The surface this nanobody covered was a mostly helical patch, with both nonpolar and charged side chains, on a YfcL family protein from Reinekea. All structures and outcomes here were computed rather than measured, so they are plausible but untested predictions.

The target sequence was: MSNLTADLNLEATQWSTQTVSALKQYEQSCADDQLFYIGYLIPLVERLELEDESLQATVEQWHTNYRGYVEQCMAEDNMSASDRQGVLQVFTEVLG

The starting nanobody was: EVQLVESGGGLVQAGGSLRLSCVASGITISDDLMAWYRQPPGNERDWVATIYKGLTRYADSVKGRFTVSRDNAKNTLYLQMNSLEPEDTATYYCWDRDYDIWGQGTLVTVSS

Modelled complex:
Amino acid sequence: MSNLTADLNLEATQWSTQTVSALKQYEQSCADDQLFYIGYLIPLVERLELEDESLQATVEQWHTNYRGYVEQCMAEDNMSASDRQGVLQVFTEVLG
Amino acid sequence: EVQLVESGGGLVQAGGSLRLSCVASGITISDDLMAWYRQPPGNERDWVATIYKGLTRYADSVKGRFTVSRDNAKNTLYLQMNSLEPEDTATYYCWDRDYDIWGQGTLVTVSS
């Protein structure tokens, strides 16, 4: 069942709701400096949803797209190496 | 229309203080990740401070002198700048990460 569910295509809104929920759940128990990384991640889910509104993709494909989008944003924002690592570490802990 | 408008800049002597405001309209900023940046004359834009909910972070060059805060009732982000130095001379911009928008900036000039 889990493998079959992982293969299902999700609309942008379905994926966005699921992902924001996971990030907000992690936010409730994380360390203070992880809060900044979660605060960086959450609005990017919504921005990606709006850019890819009609896209349907598997969870894995969405996470790949989202990771790429996050990396692009961090580069454009001139984030320090340690902050970039922290954002991606939270990404991996929450989303795999 | 969504916009950010900075104010409170001006000319101040070294050692002095200023309080910058960034008023948001068209959005509610209460939980947004927001930041202050500054661009010294002839230089690149530098990060100054970030706020997310109640947590704040600062560039090393301003720690202990600058304080970022947010007033939800006024939908306004603030930067309190104390012990100003000539190196703090710059145009200061506020940024809202959630909407990826910038204000037009407010000029701070610190004279020796």

Residues are numbered sequentially along each chain, not by an antibody convention. Each step altered the parent, meaning the best design so far. The first parent was the starting nanobody, which had no reliable placement on the target.

Step 1, L33F+D98K, was predicted to be beneficial. The binder now settled into a defined position, with Phe33 in CDR1 against target Phe36, Gly39 and Tyr40. In CDR3, Lys98 touched target Pro43 and formed a salt bridge with Glu46. A ring plausibly suited the space over glycine, and lysine offered attraction where aspartate might have been repelled. Both changes were kept.

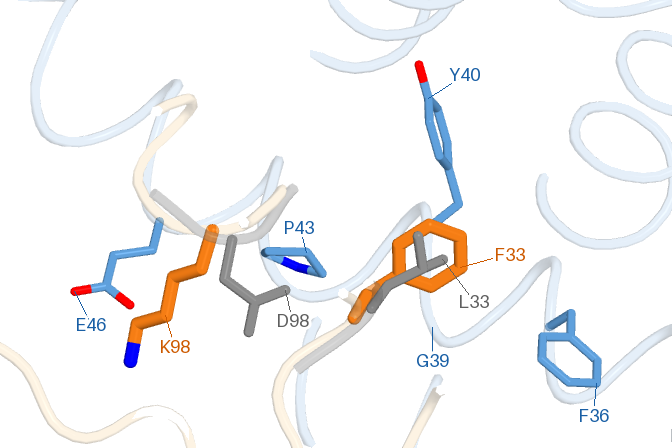
L33F+D98K beside target Phe36, Tyr40 and Glu46, with old side chains gray, new ones orange and target residues blue. Only one of the repeated predictions is pictured each time, with dashes for its possible hydrogen bonds; the discussion ignores those that don't recur across predictions.

Step 2, Y52R+L55E+K98E, was predicted to be strongly deleterious. In the parent's CDR2, Tyr52 hydrogen-bonded to target Glu27 and covered Leu35, Phe36 and Gly39, while binder Leu55 met target Asp32, Leu35 and Phe36. The variant could not be placed reliably, perhaps because its glutamates faced target Asp32 and Glu46.

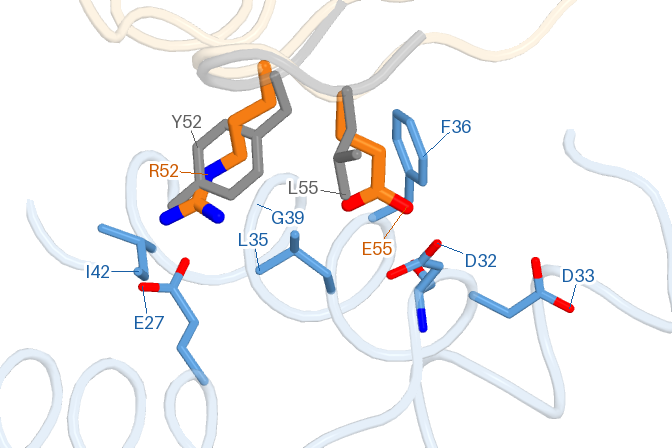
Y52R+L55E laid onto the parent's pose, near target Glu27, Asp32 and Phe36.

With L55V+K98V, step 3 was expected to give a much weaker binder. No dependable complex emerged. Valine had less reach than binder Leu55 and could not reproduce the salt bridge from binder Lys98 to target Glu46, and either loss may have mattered.

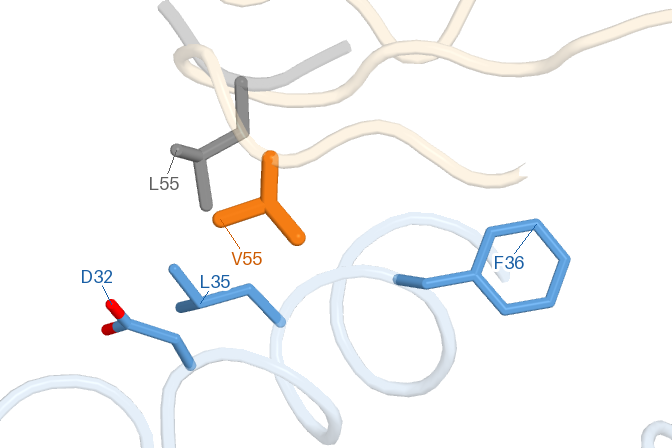
L55V beside target Asp32, Leu35 and Phe36.

Y52F+K98I+D100K, in step 4, was predicted to be very harmful. It removed the binder's polar partners for target Glu27 and Glu46, and put a positive charge where binder Asp100 had touched target Arg47. Together these may explain why the placement became uncertain.

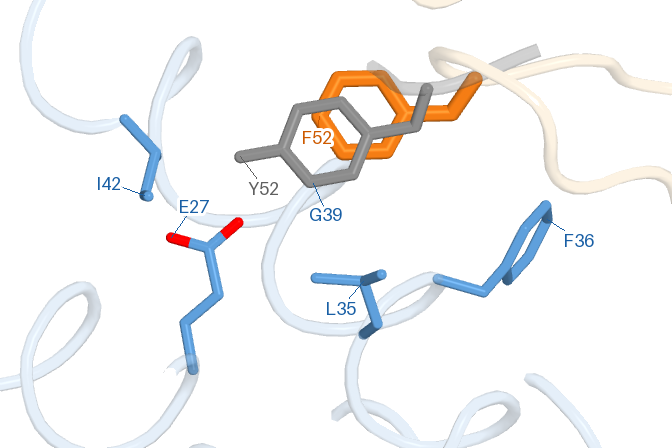
Y52F beside target Glu27, Leu35 and Phe36.

Step 5 tried T56F+R57M, predicted to be highly deleterious. In CDR2, Thr56 had only grazed target Phe36, whereas Arg57 lay against that ring and paired with target Asp83. Methionine retained a long chain without the charge, a possible reason the binder lost its defined position.

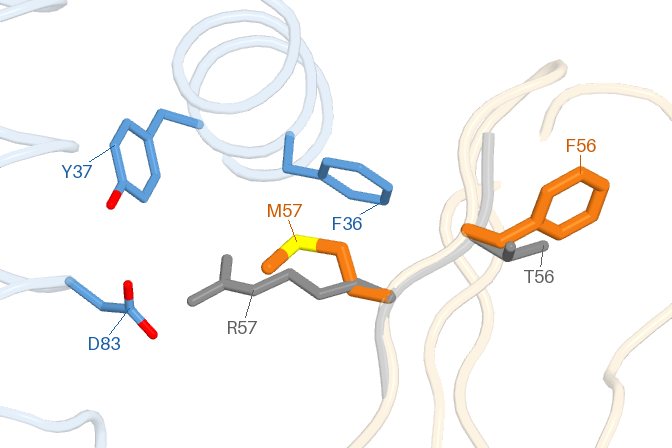
T56F+R57M laid onto the parent's pose, near target Phe36 and Asp83.

T56I+R57G+Y99I made step 6 a far weaker binder in the prediction. Glycine removed the side chain of binder Arg57 entirely, and no convincing arrangement remained. Tyr99 in CDR3 had made a backbone hydrogen bond with target Arg47, so the effect of replacing its side chain was unclear.

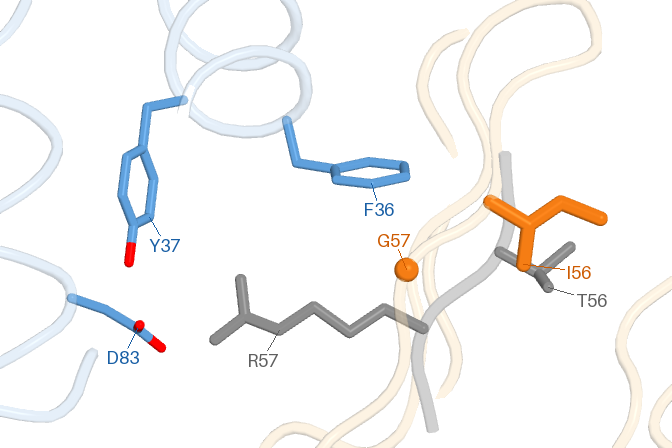
T56I+R57G beside target Phe36, Tyr37 and Asp83.

Step 7, R97P+K98Y, was predicted to be harmful. Arg97 in CDR3 had stretched across target Tyr40, Pro43 and Leu44 and paired with Asp77. The variant lacked both of the loop's salt-bridging side chains and had no secure placement. Proline may also have distorted the backbone.

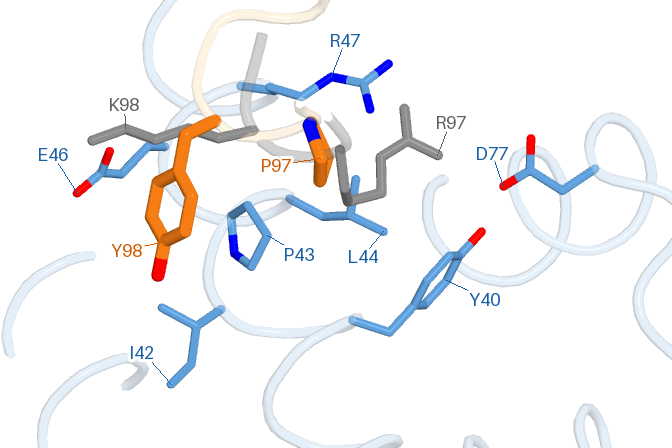
R97P+K98Y beside target Pro43, Glu46 and Asp77.

In step 8, F33Y+Y52V+D100E was predicted to be helpful. The longer binder Glu100 gained a salt bridge to target Arg47 and a hydrogen bond to Tyr69. Binder Arg97 exchanged target Tyr40 and Pro43 for Cys73 and a salt bridge to Glu76. These gains may have outweighed the losses: binder Tyr33 no longer met target Gly39, and binder Val52 reached only target Phe36 and Gly39. This design became the parent.

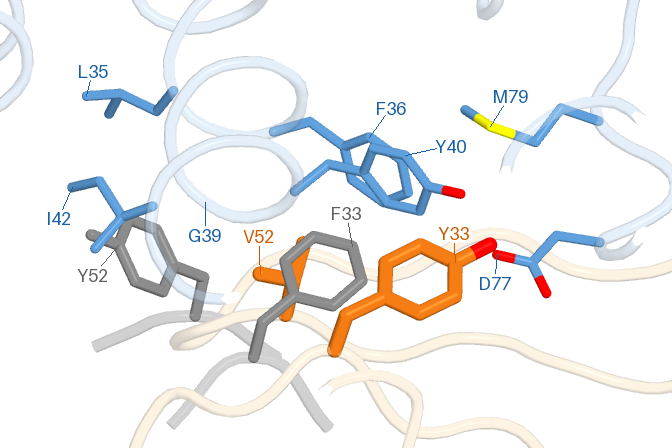
F33Y+Y52V beside target Phe36, Gly39 and Tyr40.

Step 9, V52I+R57S, was predicted to be severely deleterious. Isoleucine added little bulk near target Phe36 and Gly39, but serine could not replace the ion pair between binder Arg57 and target Asp83. The latter seemed the likelier cause of the unresolved complex.

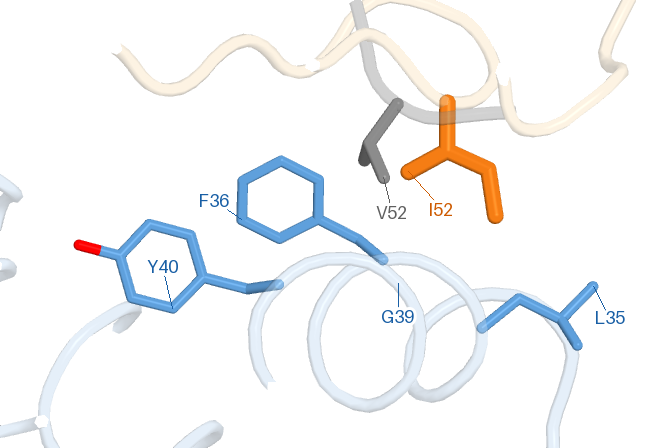
V52I beside target Leu35, Phe36 and Gly39.

From L55W+R57Q in step 10, a much weaker binder was expected. Its position was again uncertain. Tryptophan may have crowded target Leu35 and Phe36, where leucine had fitted, while glutamine offered no charge to target Asp83.

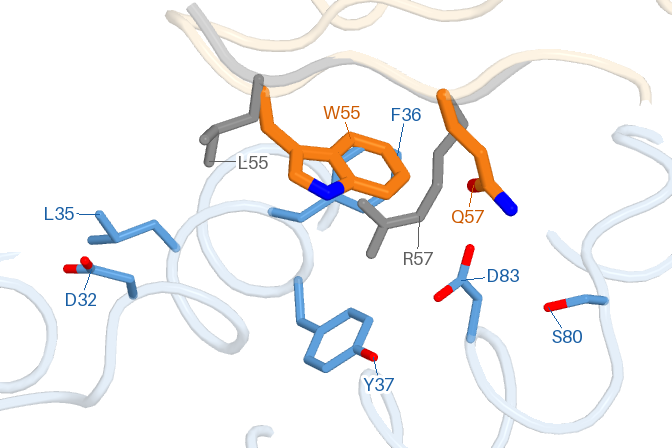
L55W+R57Q laid onto the parent's pose, near target Leu35, Phe36 and Asp83.

Step 11 combined T50S+T56P+R57S and was predicted to be very harmful. All three original CDR2 residues had touched target Phe36, though Thr56 only lightly. Shorter side chains, a constrained backbone and the missing salt bridge could each have unsettled the complex.

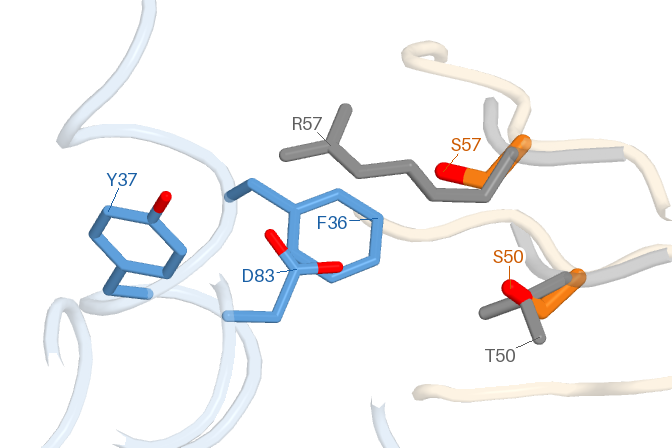
T50S+R57S laid onto the parent's pose, near target Phe36 and Asp83.

Y33F+R97N, step 12, was predicted to be strongly deleterious, with no trustworthy placement. Binder Phe33 had served in an earlier parent, so suspicion fell on Asn97. It was probably too short to reach target Leu44 and Cys73, and it could not form salt bridges with Glu76 and Asp77.

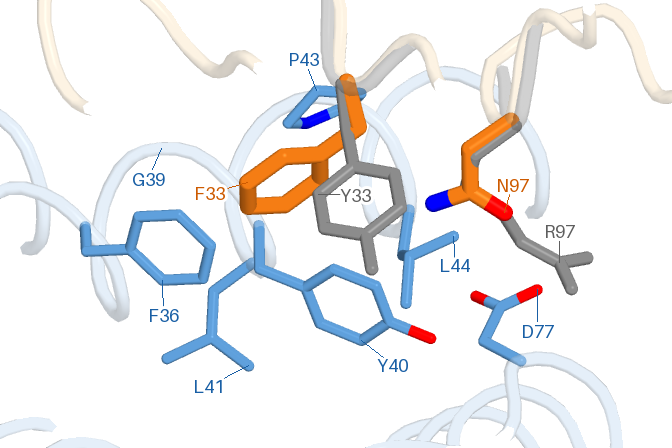
Y33F+R97N laid onto the parent's pose, near target Phe36, Tyr40 and Asp77.

Step 13, V52L+T56D+R97I, was expected to yield a far weaker binder. It gave up the salt bridges of binder Arg97, enlarged the residue over target Gly39 and added negative charge near an already acidic surface. The parent's contacts did not reveal which change cost it a defined position.

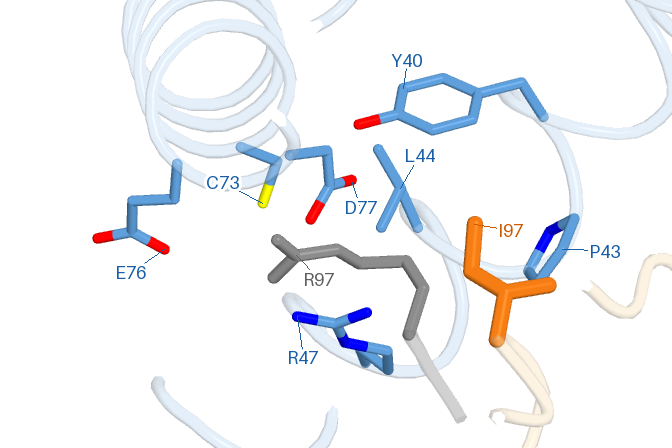
R97I beside target Leu44, Glu76 and Asp77.

At step 14, V52Y+L55K was predicted to be beneficial. Binder Tyr52 recovered its hydrogen bond to target Glu27 and its contact with Leu35. Binder Lys55 still lay along target Leu35 and Phe36, as leucine had, and its charged tip added a salt bridge to Asp32. Lysine thus seemed suited to this boundary between nonpolar and acidic surface. Binder Arg97 returned to target Tyr40, leaving Cys73 and Glu76. Both changes were carried forward.

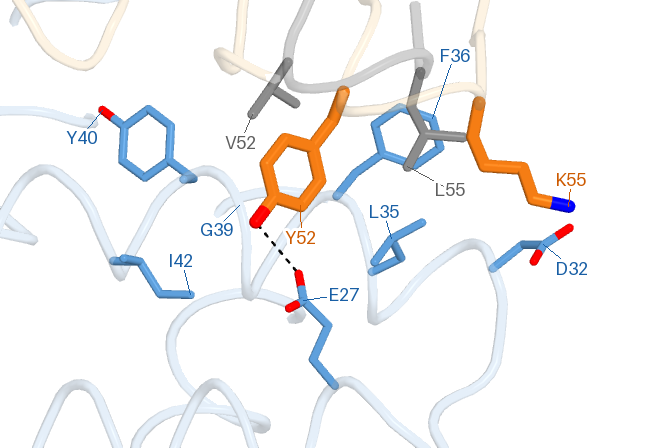
V52Y+L55K beside target Glu27, Asp32, Leu35 and Phe36.

Step 15, I51T+Y52L+T56D, was predicted to be highly harmful, and the complex became ill-defined. Leucine could not supply the hydrogen bond from binder Tyr52 to target Glu27, but an earlier parent had managed with valine. The polar replacements of binder Ile51 and Thr56, which only brushed target Phe36, may therefore have contributed.

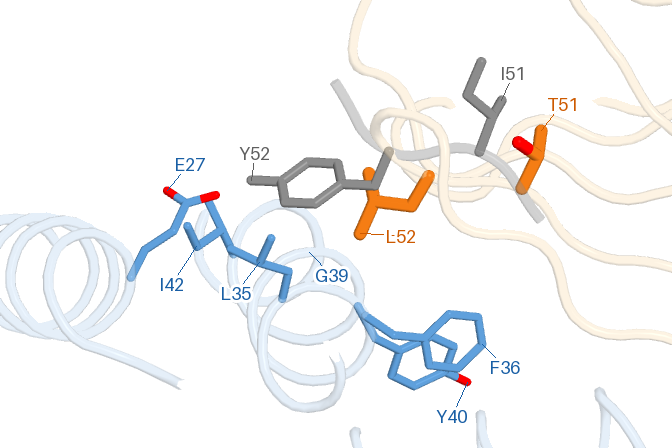
I51T+Y52L beside target Glu27, Phe36 and Gly39.

After Y52F+K55L+R97I in step 16, the design was expected to be a weaker binder. It sat in a shifted position, keeping much of its nonpolar contact but losing the polar bonds from these residues to target Glu27, Asp32 and Asp77. Binder Ile97 gained a backbone hydrogen bond with target Arg47 as binder Tyr99 lost one. Packing apparently did not compensate.

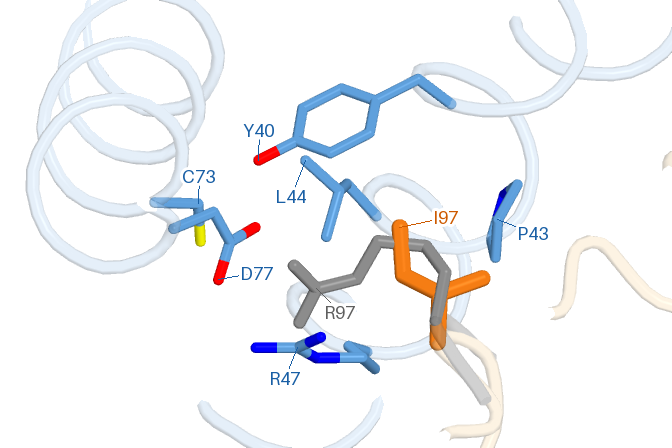
R97I beside target Tyr40, Pro43 and Arg47.

Step 17, Y52Q+K53R+K55W, was predicted to be very deleterious. Losing the ring of binder Tyr52 and the pairing of binder Lys55 with target Asp32 may explain the unreliable placement. Binder Lys53 had scarcely reached target Glu27, and arginine preserved its charge.

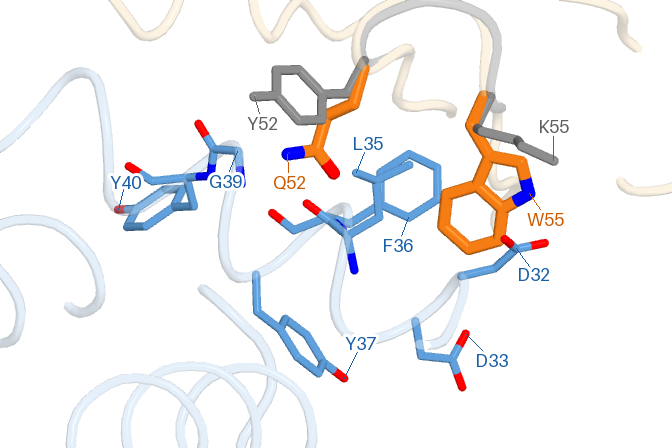
Y52Q+K55W laid onto the parent's pose, near target Asp32, Leu35 and Phe36.

I51V+R97L+E100D, in step 18, was predicted to be helpful. Binder Arg97 had paired with target Asp77 but also sat near the positive Arg47. Leucine gave up that pairing, stayed on target Tyr40 and Pro43, and made a backbone hydrogen bond with Arg47. Binder Asp100 kept the salt bridge to target Arg47 without glutamate's closeness to Glu76, while binder Val51 remained peripheral. The framework also gained hydrogen bonds to target Asp77 and Asn78. Reduced repulsion was a plausible explanation, although no change was tested alone. All three were kept.

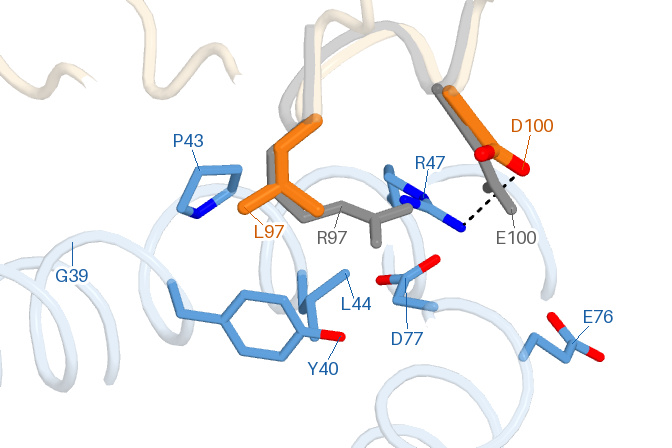
R97L+E100D beside target Tyr40, Pro43, Arg47 and Glu76.

The design from step 18 was the best overall, with a confidently modelled interface, and was predicted to be far better than the start. Its sequence was: EVQLVESGGGLVQAGGSLRLSCVASGITISDDYMAWYRQPPGNERDWVATVYKGKTRYADSVKGRFTVSRDNAKNTLYLQMNSLEPEDTATYYCWDLKYDIWGQGTLVTVSS

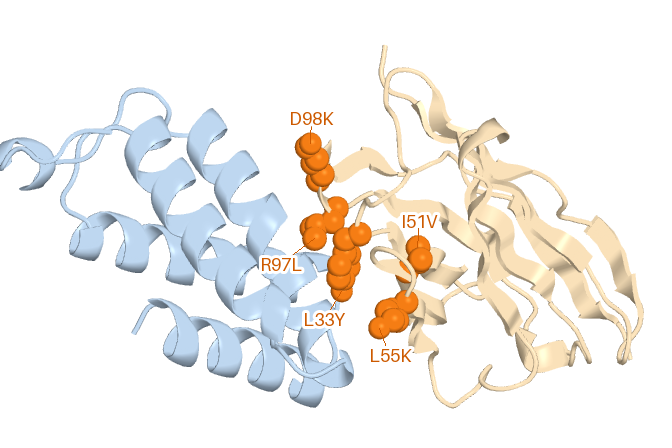
The whole final complex, with the target pale blue, the binder pale orange and side chains that differ from the start as orange spheres.

The predictions favored a binder that covered target Phe36, Gly39 and Tyr40 and matched the charges around them. Aromatic residues at binder positions 33 and 52 supplied the cover, supported by Thr50, with Tyr52 also hydrogen-bonding to target Glu27. Long, positive CDR2 side chains suited the rim, where binder Lys53, Lys55 and Arg57 paired with target Glu27, Asp32 and Asp83, respectively. In CDR3, the favored combination was Leu97 over target Tyr40 and Pro43 with an acidic residue at binder position 100 facing target Arg47. Binder Tyr37, Arg45 and Trp95 completed the interface at target Asp77 and Asn78.

The predictions disfavored new acidic residues in CDR2, tryptophan at binder position 55, proline at 56 or 97, and replacement of binder Thr56, Arg57 or Lys98. Because changes always came in groups, these preferences were inferences, and keeping Arg57 was among the best supported.